Biochemist: The target is a bacterial plasmid stabilization system protein, with this sequence: MRVDWTATALSDLDAIHAFIAADSPHYATAVVDRFTARCTQISAFPYSGEMVPEYQREDIREVLEYSYRMIYLVAQPVTWVLAVVHGAKPLPETPPTP

The starting nanobody, numbered sequentially along its chain, is: QVQLVESGGGLVQAGGSLRLSCAASGSISSFDVMGWYRQAPGKQRELVAVIDSDGDTNYADSVEGRSTISSDNAKNTVYLQLSSLKPEDTAVYYCNALERDAAYPGRFYDYWGQGTQVTVSS

Computed backbone of the complex, before any changes:
Amino acid sequence: MRVDWTATALSDLDAIHAFIAADSPHYATAVVDRFTARCTQISAFPYSGEMVPEYQREDIREVLEYSYRMIYLVAQPVTWVLAVVHGAKPLPETPPTP
Amino acid sequence: QVQLVESGGGLVQAGGSLRLSCAASGSISSFDVMGWYRQAPGKQRELVAVIDSDGDTNYADSVEGRSTISSDNAKNTVYLQLSSLKPEDTAVYYCNALERDAAYPGRFYDYWGQGTQVTVSS
Repeated sequence: MRVDWTATALSDLDAIHAFIAADSPHYATAVVDRFTARCTQISAFPYSGEMVPEYQREDIREVLEYSYRMIYLVAQPVTWVLAVVHGAKPLPETPPTP
Repeated sequence: QVQLVESGGGLVQAGGSLRLSCAASGSISSFDVMGWYRQAPGKQRELVAVIDSDGDTNYADSVEGRSTISSDNAKNTVYLQLSSLKPEDTAVYYCNALERDAAYPGRFYDYWGQGTQVTVSS
């Protein structure tokens, strides 16, 4: 199973990195590395994440990393990371698309 | 508290075989996923094989057909049988385990062993 990142998800990742790097560049890199490493779990076992309650779709899952929600769409041949969102922030009403 | 202990690495001739073992010890009784990663000098760590608690497996393309992962869930132990070894398989092999958080099931904890060296000579 291959995992790709949408343009929105990559933008989320860049914004998170920039926000943390203002105080700690080393920690910003470590956080981004954790999101990337979590993709291995998603690739091997796509349904191991929880269903995203806001969307109530079995093919839209999440895993939690630090205070962030990593939202992904289970699909063939590619599973897509749709967004990386701070847990305190609301999700869009409709899920982002690849 | 939780420790992953790898064994079975070493030096082997090309075309040979090895069996790696990884046992989890400590205060935890089970993991959602266990498996093996490897890192060759100057390369990024890559997945080799993983198995979940239901026995479902996933293999990297580079070892599919030459490797078998299995588990003893009662002992929290995972095994990797590598065969038809090539010099390209030379790497440090790391055991990994994922524990699902009981209170927040979308959250996982990663545990890593210290690694075991596999060297394949030609």

Structural biologist: All the structures and binding changes here are a model's predictions for each variant, not measurements.

Biochemist: The first step replaces two residues in the nanobody's CDR3, Asp101 to Ser and Gly106 to Ser. What happens?

Structural biologist: Predicted affinity falls sharply. Asp101 has no consistent contact with the target, while Gly106 makes a backbone-to-backbone hydrogen bond with the target's Leu64. The variant has no reliable binding pose, so I can't tell which replacement is responsible. The starting design remains the current lead.

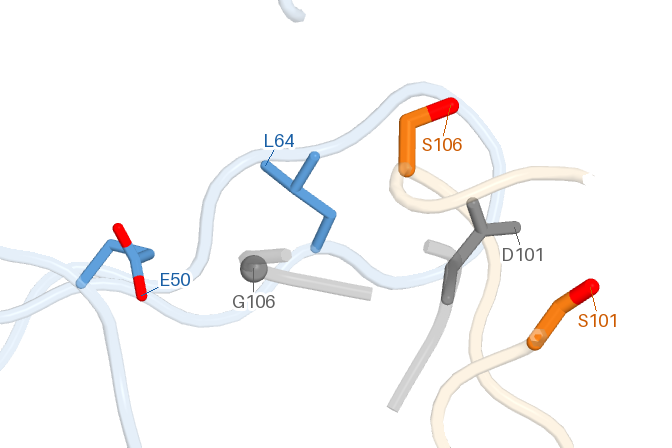
Gly106 to Ser and Asp101 to Ser, overlaid on the earlier pose near Glu50 and Leu64, with old side chains gray, new ones orange and target residues blue. The close-ups each come from a single predicted structure, whose polar contacts are dashed; the text counts only contacts that most of the models share.

Biochemist: What about Asp52 to Asn, in CDR2?

Structural biologist: That is expected to enhance affinity greatly, and it becomes the current lead. Both side chains rest against the target's Phe45, and the binder's Phe108 loses its contact with the target's Ser48, so contacts alone don't explain the gain. Asparagine is about the size of aspartate but neutral, and my inference is that it is easier to bury beside an aromatic ring.

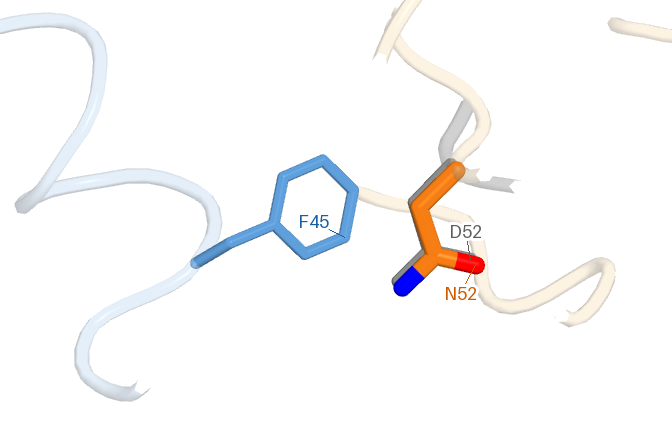
Asp52 to Asn beside the target's Phe45.

Biochemist: With Asn52 in place, how do Asn58 to Leu and Gly106 to Ser fare?

Structural biologist: The pair is predicted to bind much more weakly. In the current lead, Asn58 of CDR2 lies against the target's Ala44 and hydrogen bonds to its backbone. A leucine side chain can't make that bond, which may matter, but the variant has no dependable pose to inspect.

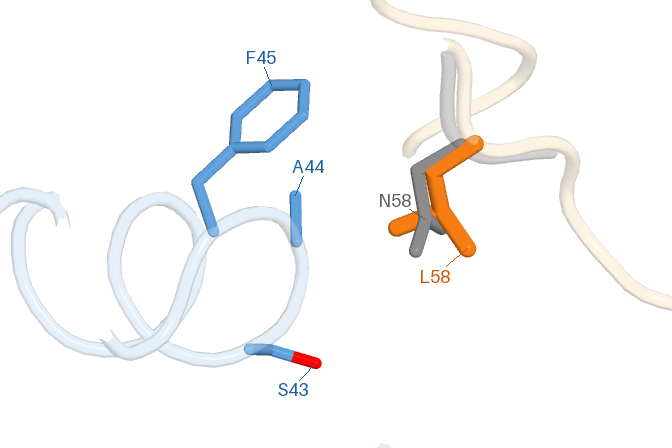
Asn58 to Leu, overlaid on the earlier pose near the target's Ser43, Ala44 and Phe45.

Biochemist: And Asn58 to Ser with Gly106 to Ser?

Structural biologist: Predicted affinity falls, so neither is kept. Ser58 still touches the target's Ala44 but loses the hydrogen bond, perhaps because it is too short. Ser106 preserves the backbone bond to the target's Leu64 and adds packing against Glu50, Glu62, Val63 and Leu64. More contacts evidently don't guarantee a better prediction.

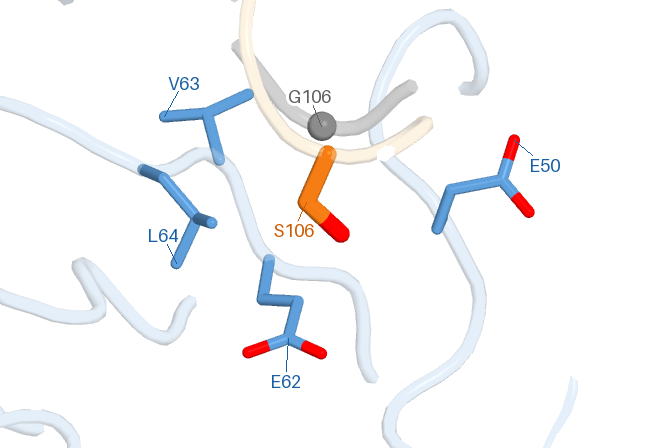
Gly106 to Ser among the target's Glu50, Glu62, Val63 and Leu64.

Biochemist: What comes of Asp56 to Trp in CDR2, together with Arg107 to Gly in CDR3?

Structural biologist: They are predicted to destabilize the complex severely. Asp56 only grazes the target's Phe45, whereas Arg107 lies against the target's Leu64 and Tyr66 and hydrogen bonds to the Tyr66 backbone. Glycine removes that side chain and may loosen the loop, and tryptophan adds considerable bulk. No clear pose emerges, and either could be the cause.

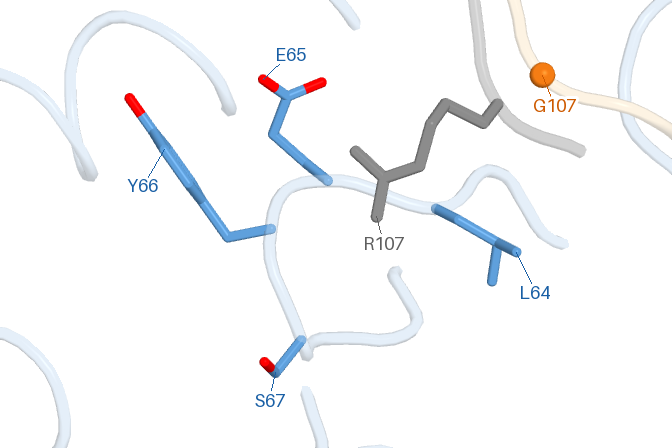
Arg107 to Gly, overlaid on the earlier pose near the target's Leu64, Glu65, Tyr66 and Ser67.

Biochemist: Suppose we take Asn58 to Asp and, in CDR3, Leu98 to Lys?

Structural biologist: That is expected to reduce affinity greatly. Aspartate lacks the amide hydrogens that Asn58 can offer the target's Ala44 backbone, and lysine puts a charge where Leu98 leans on the target's Gln41. Burying either charge could be costly, though the placement is too uncertain to check.

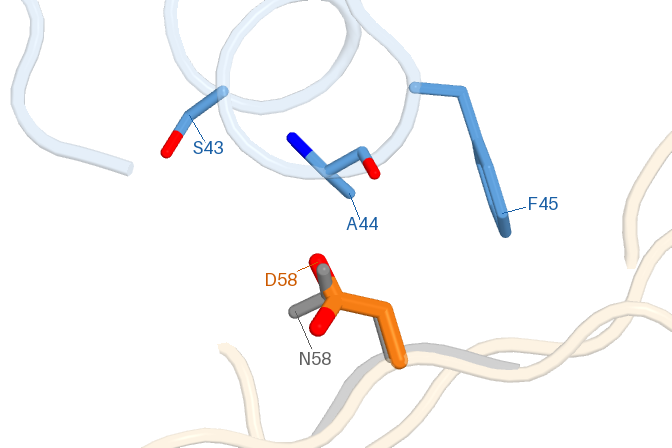
Asn58 to Asp, overlaid on the earlier pose near the target's Ser43, Ala44 and Phe45.

Biochemist: How about Asn58 to Glu with Gly106 to Ser?

Structural biologist: Predicted affinity drops steeply, and the model finds no convincing pose. Glutamate is longer than asparagine and negatively charged, plausibly a poor match for the backbone of the target's Ala44. With position 106 changing too, that remains a guess.

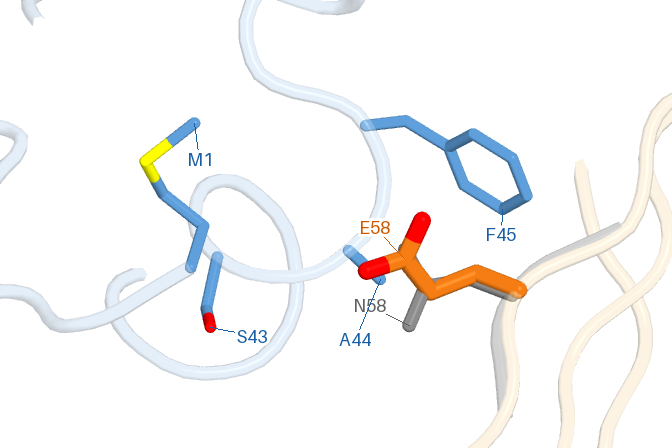
Asn58 to Glu, overlaid on the earlier pose near the target's Met1, Ser43, Ala44 and Phe45.

Biochemist: What do Gly106 to Tyr and Phe108 to His do to CDR3?

Structural biologist: Together they are predicted to be highly damaging. Tyrosine puts a large ring where the loop's backbone meets the target's Leu64, and histidine is smaller and more polar than the phenylalanine resting on the target's Gln41. Crowding or lost packing could explain it, but there is no trustworthy pose.

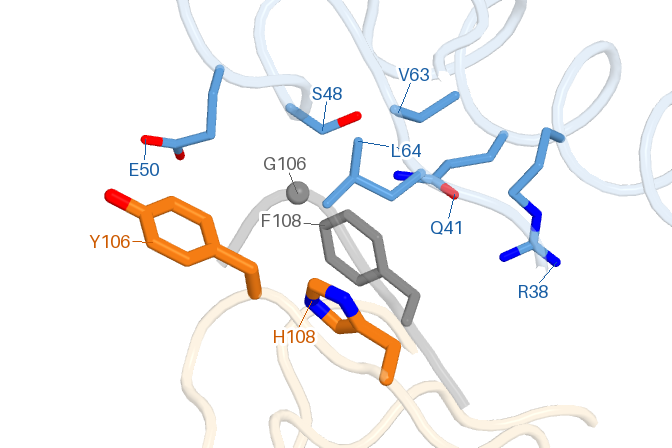
Gly106 to Tyr and Phe108 to His, overlaid on the earlier pose near the target's Gln41, Glu50 and Leu64.

Biochemist: And Ile51 to Leu in CDR2, with Phe108 to Tyr?

Structural biologist: This variant is predicted to bind far more weakly, although both replacements look conservative. Ile51 hardly reaches the target's Phe45, and tyrosine adds just a hydroxyl to the ring against the target's Gln41. That hydroxyl may not fit, or leucine may disturb CDR2. The model can't place the variant reliably.

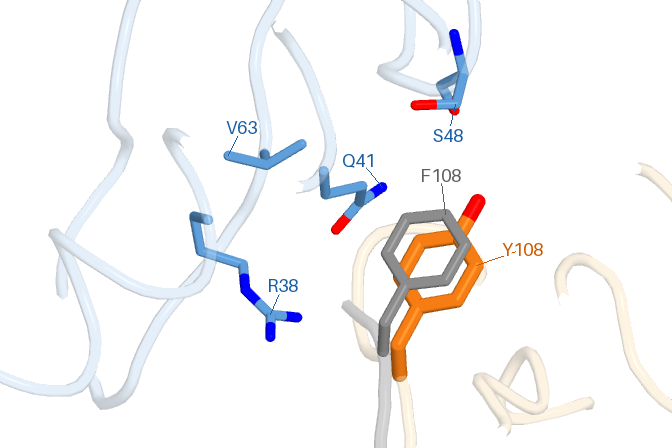
Phe108 to Tyr, overlaid on the earlier pose near the target's Arg38, Gln41, Ser48 and Val63.

Biochemist: What does Phe108 to Gly do by itself?

Structural biologist: It is expected to reduce affinity drastically, and this time the loss belongs to one position. Glycine removes the ring that lies against the target's Gln41, and no well-defined pose remains. I infer that the ring helps anchor CDR3.

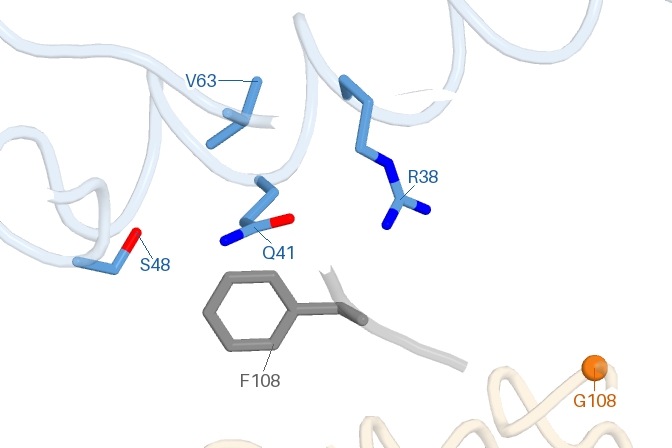
Phe108 to Gly, overlaid on the earlier pose near the target's Arg38, Gln41, Ser48 and Val63.

Biochemist: How does CDR3 respond to Leu98 to Ile plus Asp110 to Glu?

Structural biologist: Predicted affinity falls. Ile98 meets the target's Gln41 as leucine does, and Glu110 keeps aspartate's salt bridges to the target's Arg34 and Arg38. However, the framework residue Leu47 loses contact with the target's Thr40. The longer acid might shift the binder, but the contacts don't settle it.

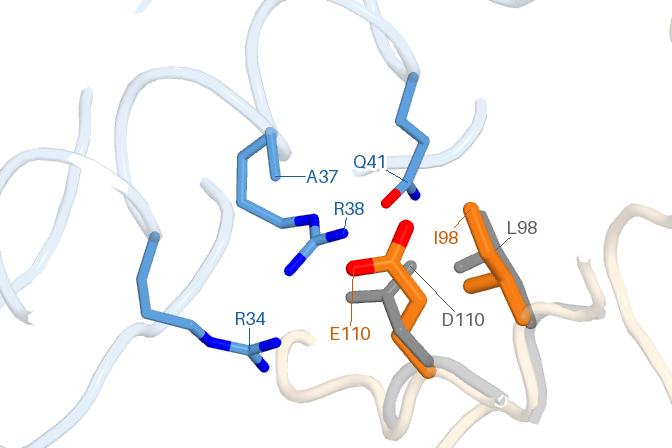
Asp110 to Glu and Leu98 to Ile near the target's Arg34, Ala37, Arg38 and Gln41.

Biochemist: And Leu98 to Ile paired with Gly106 to Ser?

Structural biologist: That is predicted to bind more tightly, and both replacements join Asn52 in the current lead. Ile98 stays against the target's Gln41. Ser106 keeps the backbone bond to the target's Leu64 while packing against Glu50, Glu62 and Leu64, and the binder's Phe108 gains contact with the target's Val63. A small side chain may fill space that glycine leaves empty. Still, neither replacement appears alone, and both also occur in weaker variants, so the credit goes to the pair.

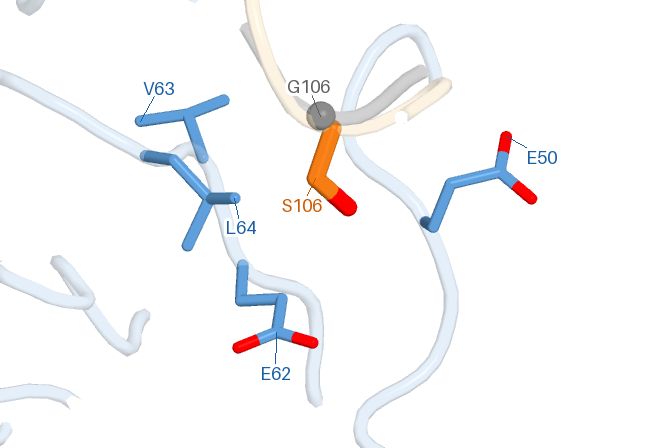
Gly106 to Ser among the target's Glu50, Glu62, Val63 and Leu64.

Biochemist: From there, what about Asp56 to Ile and Asn58 to Met?

Structural biologist: They are predicted to destabilize the complex and aren't carried forward. Ile56 packs against the target's Phe45, which aspartate only brushes, and Met58 touches the target's Ala44, as Asn58 does in the current lead. The contacts don't account for the loss, but extra hydrophobic surface here isn't enough to help.

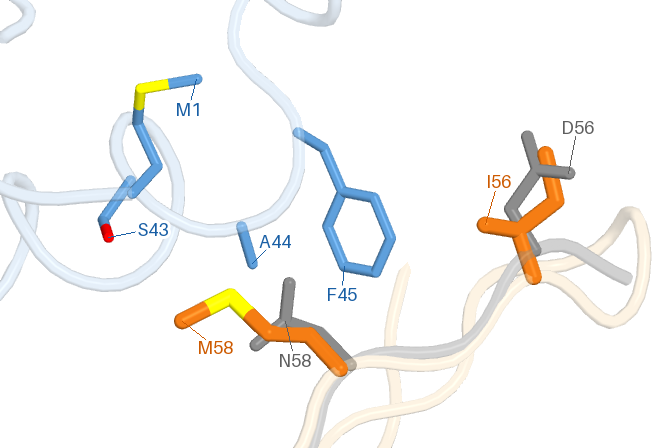
Asn58 to Met and Asp56 to Ile near the target's Met1, Ser43, Ala44 and Phe45.

Biochemist: What is the effect of Phe108 to Asp?

Structural biologist: It is predicted to be severely damaging. In the current lead, the ring sits against the target's Gln41, Ser48 and Val63. A short, charged side chain probably can't fill that space and is costly to strip of water. The model settles on no pose.

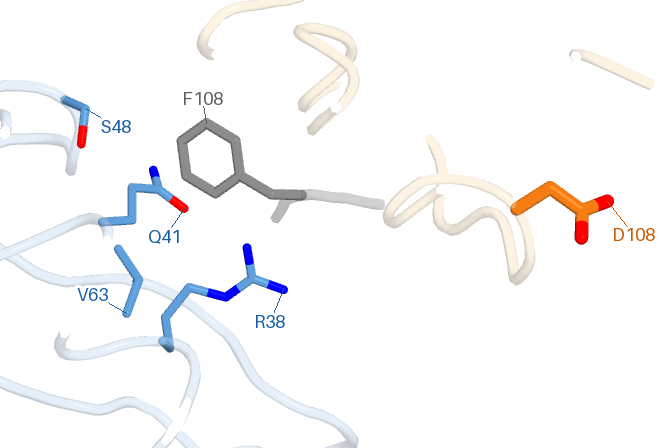
Phe108 to Asp, overlaid on the earlier pose near the target's Arg38, Gln41, Ser48 and Val63.

Biochemist: And Phe108 to Trp?

Structural biologist: Predicted affinity falls a long way, and the pose is unreliable. Tryptophan is aromatic too, but its double ring may be too large for the space between the target's Gln41, Ser48 and Val63.

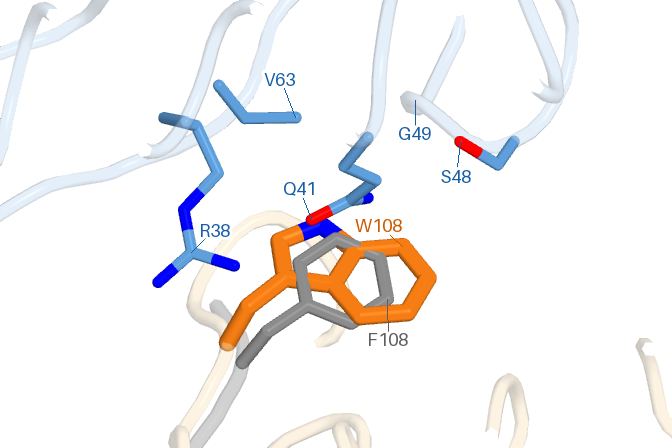
Phe108 to Trp near the target's Arg38, Gln41, Ser48, Gly49 and Val63.

Biochemist: What about Phe108 to Met?

Structural biologist: It is predicted to bind much more weakly. Methionine still reaches the target's Gln41 and Ser48 but not Val63, and the binder's Ser106 loses contact with the target's Glu62. Being hydrophobic seems insufficient, which suggests that phenylalanine's size and flat shape both matter.

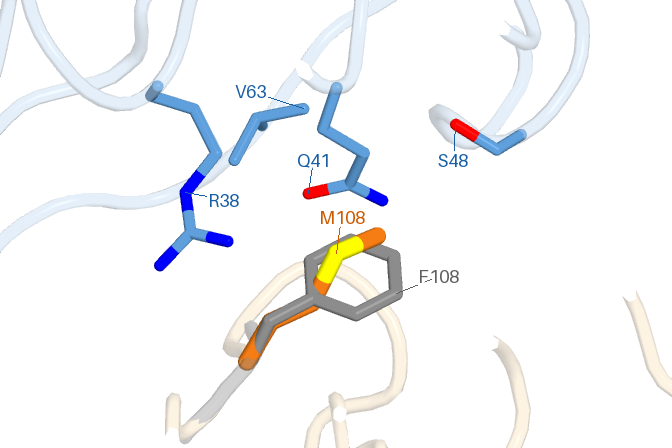
Phe108 to Met near the target's Arg38, Gln41, Ser48 and Val63.

Biochemist: How do Ile51 to Ser and, in CDR3, Arg100 to Lys turn out?

Structural biologist: They are expected to reduce affinity. Arg100 hydrogen bonds to the backbone of the target's Ser48 and forms a salt bridge with Glu50, whereas lysine only skims both. Position 51 stays marginal to the target's Phe45, and the binder's Asp56 now packs against that ring. Arginine's broad guanidinium group probably serves two partners better than lysine's amine, though Ser51 may contribute to the loss.

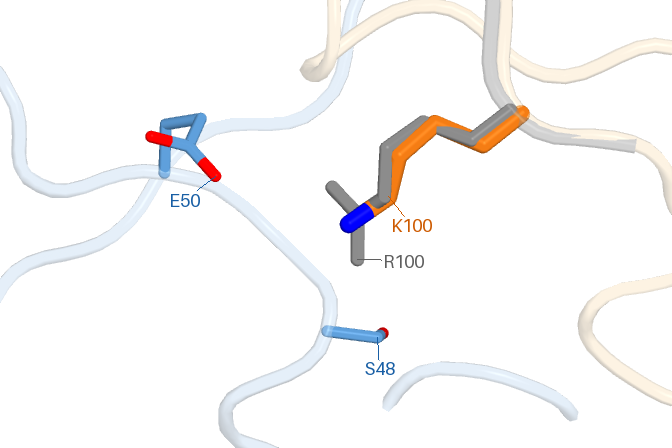
Arg100 to Lys beside the target's Ser48 and Glu50.

Biochemist: And Arg107 to Leu with Phe108 to Val?

Structural biologist: The pair is predicted to destabilize the complex greatly, leaving no credible pose. Leucine's side chain can't hydrogen bond to the backbone of the target's Tyr66, and valine is probably too small to span the target's Gln41, Ser48 and Val63. Either could contribute, and the current lead stands.

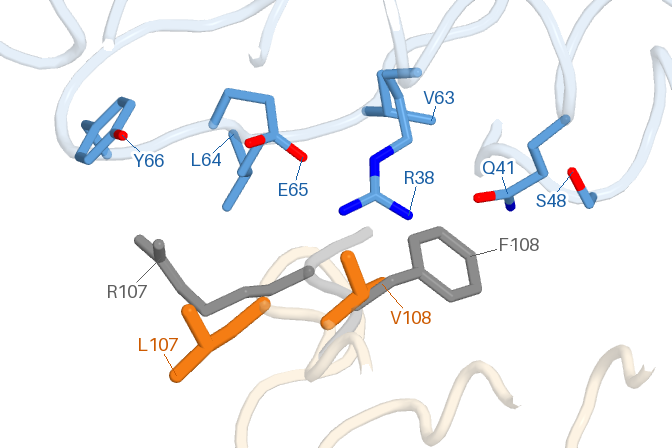
Phe108 to Val and Arg107 to Leu, overlaid on the earlier pose near the target's Gln41, Val63, Leu64 and Tyr66.

Biochemist: Which design comes out best overall?

Structural biologist: The one carrying Asp52 to Asn, Leu98 to Ile and Gly106 to Ser. It is predicted to bind far more tightly than the start, with moderate confidence in the interface. Its sequence is: QVQLVESGGGLVQAGGSLRLSCAASGSISSFDVMGWYRQAPGKQRELVAVINSDGDTNYADSVEGRSTISSDNAKNTVYLQLSSLKPEDTAVYYCNAIERDAAYPSRFYDYWGQGTQVTVSS

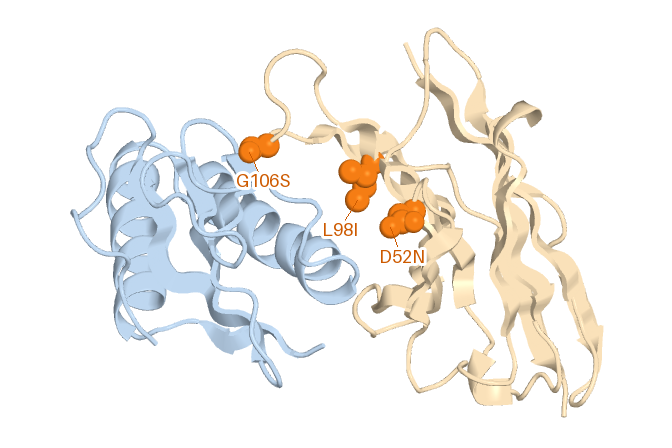
The final complex, with the target pale blue, the binder pale orange and side chains that differ from the start as orange spheres.

Biochemist: So what does this target want from a binder?

Structural biologist: The predictions favor a closely fitted CDR3. Phenylalanine at 108 has the clearest support, lying against the target's Gln41, Ser48 and Val63. They also favor isoleucine at 98, against the target's Gln41, combined with a small serine at 106, whose backbone pairs with the target's Leu64. The polar links come from Arg100 to the target's Ser48 and Glu50, Arg107 to its Tyr66 backbone, and Asp110 to its Arg38.

Elsewhere, they favor neutral asparagine over aspartate at 52, which joins the binder's Val33 and Val50 around the target's Phe45. Asn58 sits against the target's Ala44, and the framework's Tyr37 and Leu47, never varied here, cover the target's Thr40.

Above all, the predictions argue against shrinking, enlarging or charging the side chain at 108. Replacing Asn58, either arginine or Asp110, or putting a large ring at 106, also looks unfavorable, though that evidence comes only from paired replacements.